Side-chain replacements in a nanobody against Hook homolog 2

The target is the calponin-homology domain of mouse Protein Hook homolog 2.

Target sequence: AELCGSLLTWLQTFQVSPPCASPQDLSSGLAIAHVLNQIDPSWFNNEWLQGISEDSSPSWRLKVRKLEKILQSLVEYSKNVLGHPVSDQHLPDVSLIGEFSNPAELGKLLQLVLGCA

Starting nanobody, numbered sequentially along the chain: QVQLVESGGGLVQAGGSLRLSCAVSGRLEDAYARGWFRQAPGKEREFVAGIEIEGGSTYVADSAKGRFTISRDNAKNSVYLQMDSLKPEDTALYYCAARFLDLPDLYGTLKLYSYWGQGTQVTVSS

A model of the two together, with the target as the first chain:
Amino acid sequence: AELCGSLLTWLQTFQVSPPCASPQDLSSGLAIAHVLNQIDPSWFNNEWLQGISEDSSPSWRLKVRKLEKILQSLVEYSKNVLGHPVSDQHLPDVSLIGEFSNPAELGKLLQLVLGCA
Amino acid sequence: QVQLVESGGGLVQAGGSLRLSCAVSGRLEDAYARGWFRQAPGKEREFVAGIEIEGGSTYVADSAKGRFTISRDNAKNSVYLQMDSLKPEDTALYYCAARFLDLPDLYGTLKLYSYWGQGTQVTVSS
Repeated sequence: AELCGSLLTWLQTFQVSPPCASPQDLSSGLAIAHVLNQIDPSWFNNEWLQGISEDSSPSWRLKVRKLEKILQSLVEYSKNVLGHPVSDQHLPDVSLIGEFSNPAELGKLLQLVLGCA
Repeated sequence: QVQLVESGGGLVQAGGSLRLSCAVSGRLEDAYARGWFRQAPGKEREFVAGIEIEGGSTYVADSAKGRFTISRDNAKNSVYLQMDSLKPEDTALYYCAARFLDLPDLYGTLKLYSYWGQGTQVTVSS
């Protein structure tokens, strides 16, 4: 919980769109995708970002699908760009994020995002 | 909306065979893999077998290796679990699941599967 709160504060330094103040605000993945685009626009490029942004439905299944796309790209980045494959214990359960805004699992996801910066 | 529907469970004597089917209601064409998991009373859900939809690679848990075979019929968008030489320890509720994440080294990891069926009961009597 404290880790998630600290990572939320860090994330807000990017002037994200849409604004994020709570785990619920991040559950769709859209703000996270925008942050990743700012961190490494050659990998998390505009075409990738556009694909994540095209469906704005509040459906939790669509949120999970967006988070799965983000997680896939993060795992590939960590492995192929950073040279640090993601271990099982650090892998977030994005279903819990998309459906329930679970702060512990969101914290795991945000740690992967931090690792890209 | 996508639903996974299991069938083929039932009561069978030890040493017998069953074939489970997992059909998809709706569209699951982009799923990376399908898997079978099981949960015995008082135990955690555990991986049994999985199949990558593209390429057809299969993975079978050690407890089922040599006895269970997973297969697919892409035209029907269905997967099957052939269970031979059944033991009372195989008694469980069997779940079909689907995952979209392309992480083949983690094929038995429950949290990567985002679609689940309701389960079909398999009971193996001695």

Every structure here is a model, and every verdict on binding comes from computation rather than measurement.

1. L101F, K111R and Y115F alter the nanobody's CDR3. L101 lies against target E68, L71 and Q72, K111 hydrogen-bonds to the target backbone at D88 and L91, and Y115 touches target R61. Predicted affinity is far lower than for the starting parent. No reliable complex emerges, leaving the cause unclear.

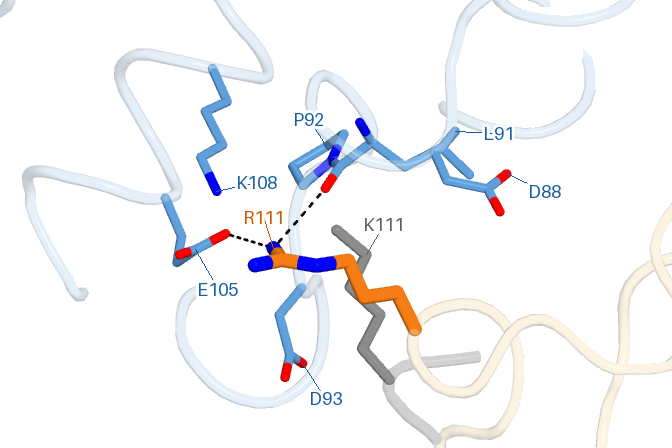
K111R near target D88, L91 and D93, with the old side chain gray, the new one orange and target residues blue. The close-ups each come from a single predicted structure, whose polar contacts are dashed; only those that persist from model to model count as bonds in the text.

2. F100W, L101N and Y115Q replace residues touching target R65 and E68, the E68–Q72 stretch, and R61, respectively. The design underperforms badly in silico. Its placement is again uncertain, so no replacement can be singled out.

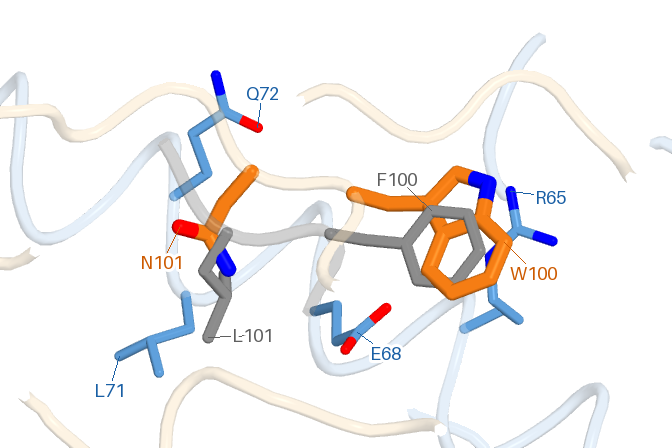
L101N and F100W beside target R65, E68, L71 and Q72.

3. L101M comes with L106K, whose leucine grazes target L91, and S114Y, whose serine hydrogen-bonds to target E68. Predicted affinity is lower. K106 reaches target D88 and the V86 backbone, but M101 loses Q72 and Y114 trades its hydrogen bond for packing. These losses may outweigh the gains.

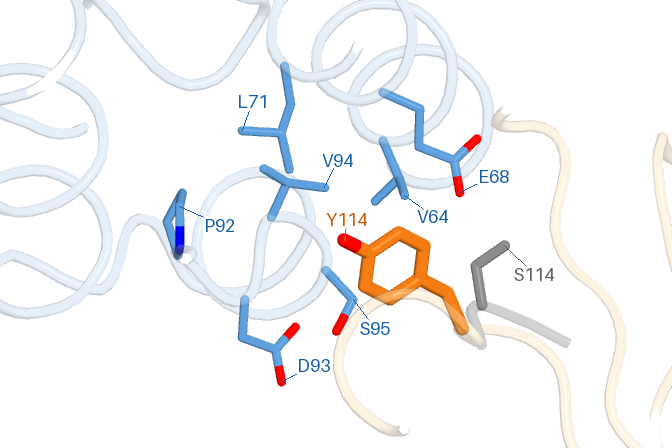
S114Y among target V64, E68, V94 and S95.

4. D102T, L103Y and S114T change residues that meet target Q72, V75 and E68, respectively. The set is expected to reduce affinity sharply. Y103 and T114 keep those partners, but the backbone hydrogen bond from position 102 to Q72 disappears and binder L101 leaves E68. A shifted loop may be responsible.

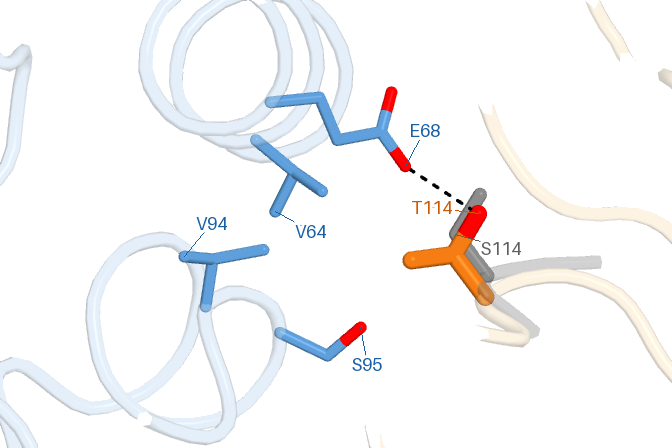
S114T near target V64 and E68.

5. A33I in CDR1 joins D105E and L106Y. Of the old residues, only L106 reaches the target, brushing L91. This design outperforms the parent in silico and takes its place. E105 forms a salt bridge with target K79, while Y106 covers target V75, V86, D88 and L91 and hydrogen-bonds to the V86 backbone. Binder T109 also gains a hydrogen bond to D88. A longer acid and a broader ring plausibly span gaps; I33 makes no steady contact.

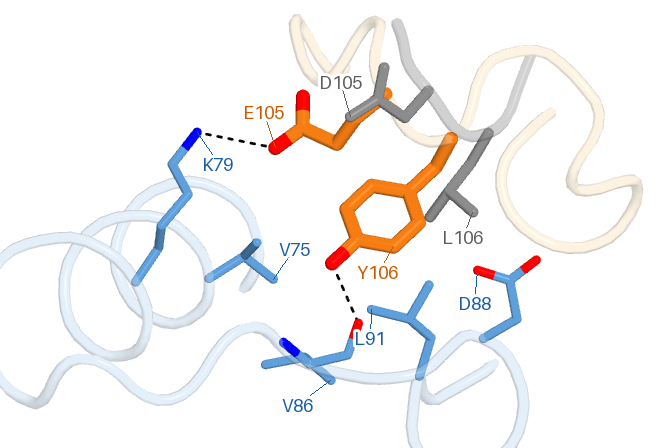
L106Y and D105E with target V75, K79, V86 and L91.

6. K111M, L112W and Y115W replace the backbone-binding lysine, a leucine against target L91, and a tyrosine skimming target R61 and E68. Predicted affinity falls steeply, and the complex cannot be modelled dependably. Methionine cannot reproduce lysine's hydrogen bonds, though the bulky tryptophans could also contribute.

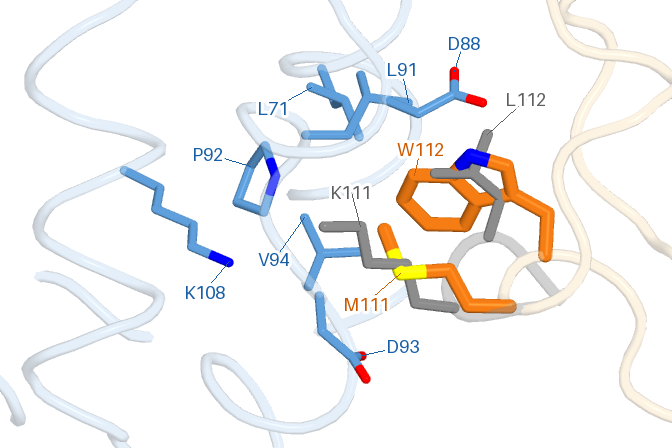
K111M and L112W near target D88, L91 and D93.

7. R27K changes a CDR1 residue with no steady target contact, while L101M and Y106R change residues against target E68–Q72 and the V75/L91 patch. The design underperforms in silico. R106 pairs with target D88 but gives up V75, and M101 again loses Q72. The salt bridge seemingly cannot repay the lost packing.

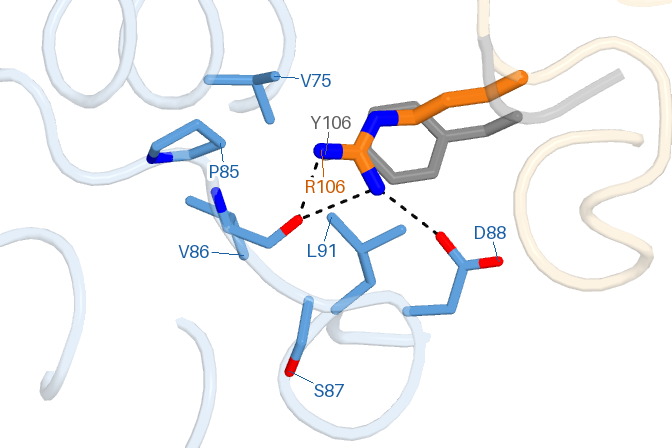
Y106R near target V75, V86, D88 and L91.

8. E54K in CDR2 and Y107F alter residues without steady target contacts, while F100N removes a ring resting on target R65. Predicted affinity is higher, and this becomes the parent. N100 retains R65 and hydrogen-bonds to target E68. A small amide may suit this charged surface, although the other replacements could help indirectly.

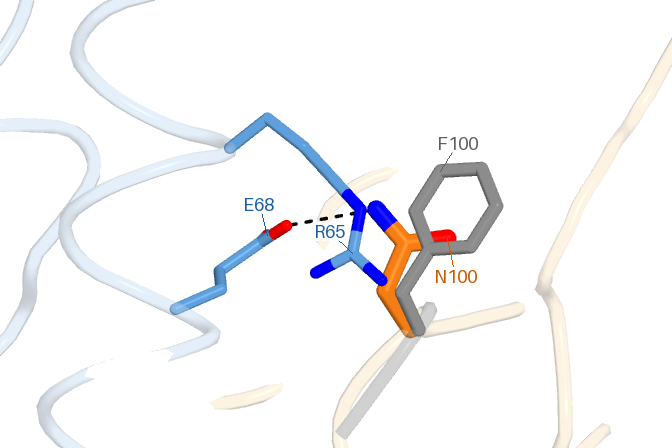
F100N beside target R65 and E68.

9. L101Q, D102F and S114K replace residues that grip target E68, L71 and Q72. The design falls far short of the parent in silico. K114 finds target D93, but Q101 keeps only E68, F102 loses the backbone bond to Q72, and binder N100 releases E68. The hold on this helix appears to loosen.

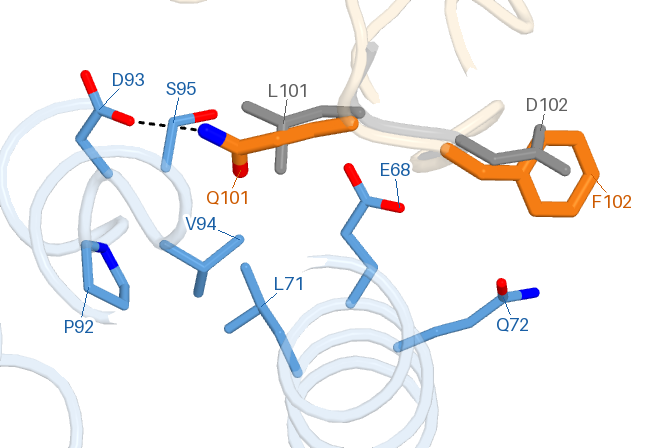
L101Q and D102F near target E68, L71 and Q72, with the old binder laid onto the new pose.

10. L101M, Y106L and K111M alter the contacts with target E68–Q72, V75 and V86, and the D88 and L91 backbone, respectively. A large reduction in affinity is expected. M101 keeps its partners this time, but L106 makes only glancing contact and M111 loses the hydrogen bonds, making those positions the likelier causes.

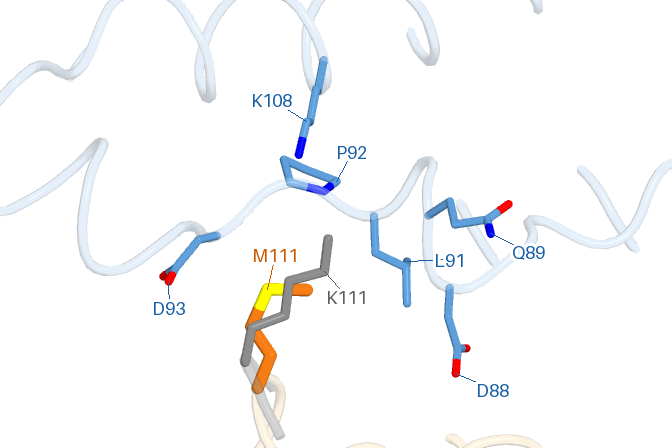
K111M against target D88, L91 and D93.

11. L101I, Y106I and K111R revisit the same residues, which touch target L71, V75 and L91, among others. Predicted affinity is much lower. With no trustworthy placement, contacts cannot explain why, but preserving hydrophobicity and charge is evidently not enough.

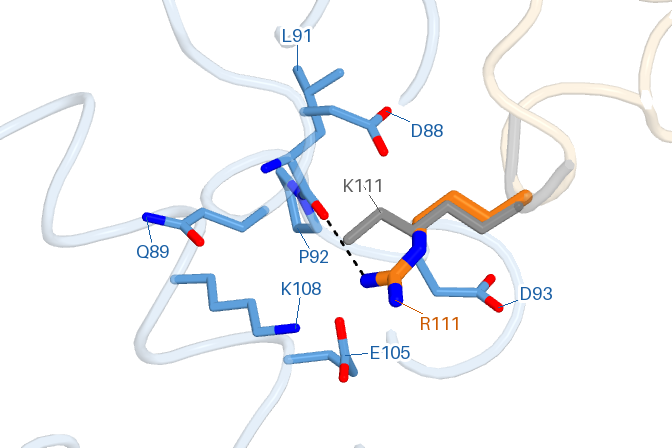
K111R near target D88, L91, D93 and K108.

12. N100T and L101T change neighbors on target E68, and Y106K removes the ring from target V75 and L91. The design underperforms heavily in silico. T100 still hydrogen-bonds to E68 and K106 pairs with target D88, yet contacts with R65, L71, Q72 and V75 go. Lost packing is a likely cause.

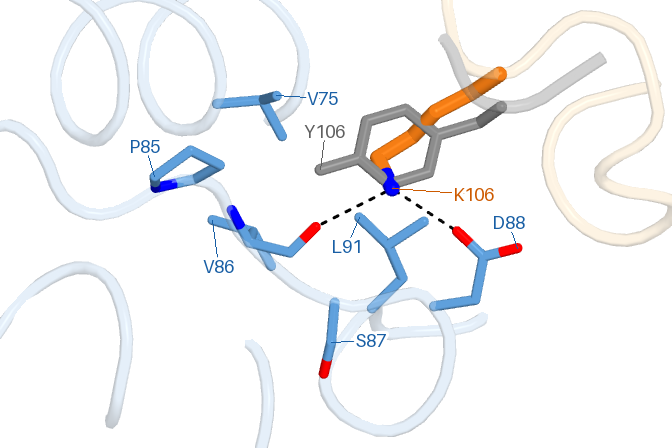
Y106K near target V75, V86, D88 and L91.

13. D30K reverses a CDR1 charge paired with target R65. It comes with D102N, at the backbone bond to target Q72, and L112V, at a light contact around target L91. Predicted affinity drops greatly. N102 keeps its bond, but K30 loses the salt bridge and approaches target K69, suggesting repulsion. Binder L101 also loses target L71.

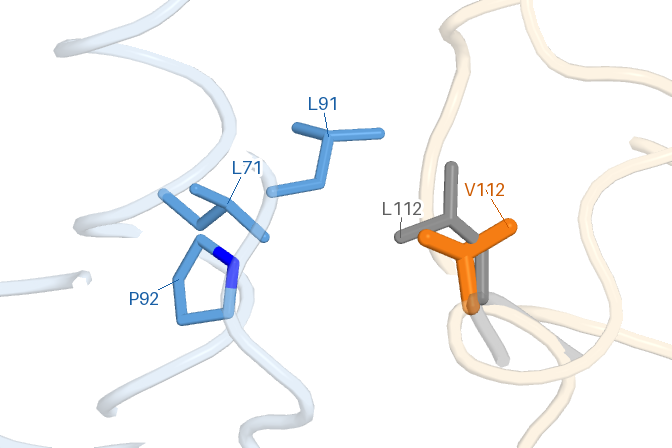
L112V near target L71, L91 and P92.

14. D102S, Y106W and S114Y replace residues hydrogen-bonded to target Q72, V86 and E68, respectively. They are expected to reduce affinity substantially. Only the Q72 bond survives, and although W106 still covers target V75 and L91, binder L101 slips off target L71. The larger rings may displace the loop.

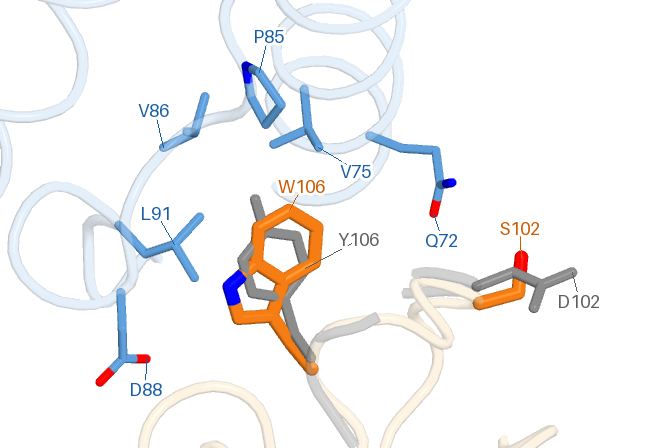
Y106W and D102S with target Q72, V75, V86 and L91.

15. D30E lengthens the acid paired with target R65, while Y106F and S114L remove hydroxyls from residues bonded to target V86 and E68. Predicted affinity is essentially unchanged, and the parent stays. E30 keeps the salt bridge and F106 still touches target L91. Both hydrogen bonds vanish, as does that from binder K111 to D88, so they seem dispensable in this combination.

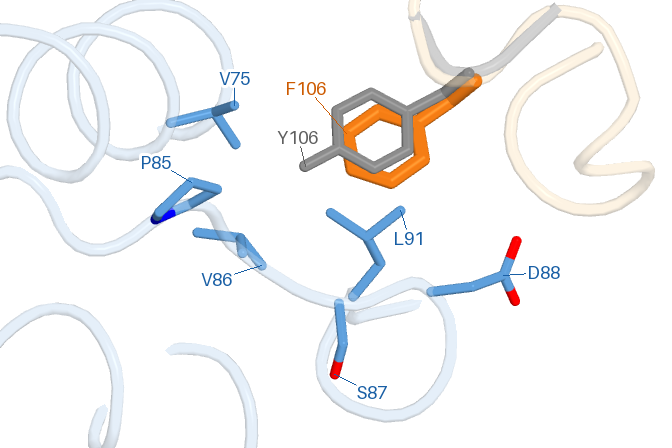
Y106F near target V75, V86 and L91.

16. E105G, T109R and K111V replace residues bound to target K79, D88, and the D88 and L91 backbone, respectively. In silico, the design underperforms by a wide margin. R109 gains a salt bridge to D88, but G105 cannot reach K79 and V111 touches only target D93. The new pair probably cannot offset these losses.

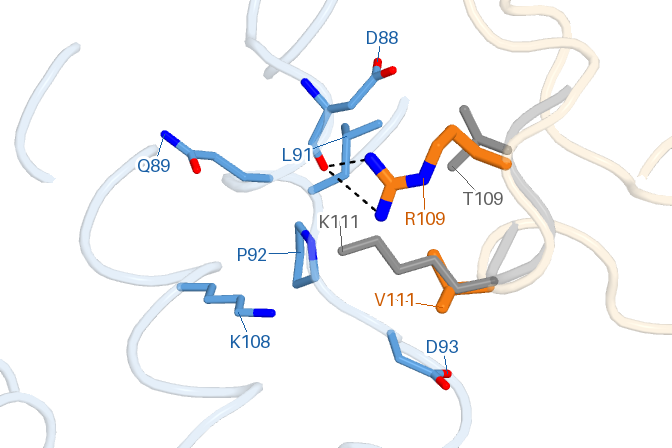
K111V and T109R near target D88, L91 and D93.

17. D30E, Y106A and S114I alter the partners of target R65, the V75/L91 patch, and E68. Predicted affinity is far lower, with no credible bound arrangement. Since design 15 tolerates D30E, suspicion falls on the missing ring at 106 or the branched isoleucine at 114.

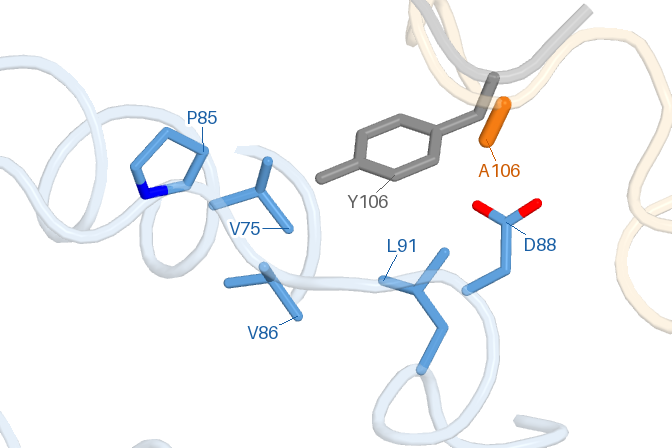
Y106A near target V75, V86 and L91.

18. D30N neutralizes the partner of target R65, L103M changes a leucine against target Q72 and V75, and Y106R replaces the ring on V75 and L91. The set is expected to reduce affinity. M103 keeps its contacts, but N30 only skims R65 and R106 again trades V75 for target D88. Either change could account for the decline.

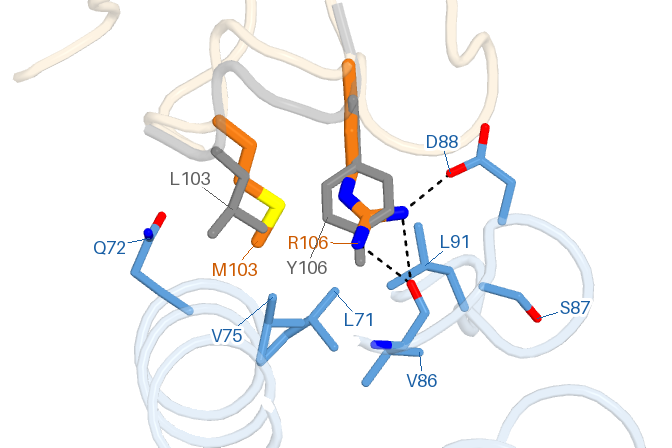
Y106R and L103M with target Q72, V75, D88 and L91.

Design 8 is the best overall, carrying A33I, E54K, F100N, D105E, L106Y and Y107F. Its predicted affinity is far higher than that of the starting nanobody, and its modelled interface is moderately confident.

Final sequence: QVQLVESGGGLVQAGGSLRLSCAVSGRLEDAYIRGWFRQAPGKEREFVAGIEIKGGSTYVADSAKGRFTISRDNAKNSVYLQMDSLKPEDTALYYCAARNLDLPEYFGTLKLYSYWGQGTQVTVSS

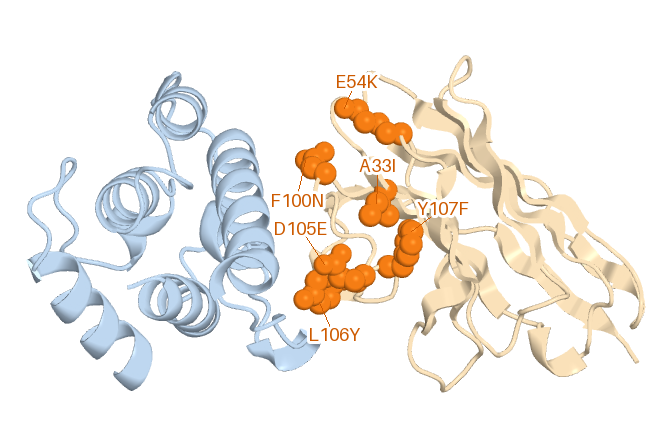
The final complex, with the target pale blue, the binder pale orange and side chains that differ from the start as orange spheres.

The predictions favor a CDR3 that spans the target's R65–K79 helical face and its V86–D93 stretch. On the helix, they favor binder N100 against target R65 and E68, L101 against E68, L71 and Q72, the D102 backbone bonded to Q72, and L103 against Q72 and V75. Acids at binder positions 30 and 105 complement target R65 and K79. Further along, the preferred binder has tyrosine, or possibly phenylalanine, at 106 over target L91, T109 beside target D88, and K111 bonded to the target backbone. Binder S114 meets target E68, though leucine there is tolerated in one combination.

The predictions disfavor replacing binder L101, D102 or K111, removing the charge at 30, and placing tyrosine or lysine at 114. They also disfavor trading the ring at 106 for a small, aliphatic or basic side chain, even one that reaches target D88. Because every design combines replacements, these single-position preferences remain inferences.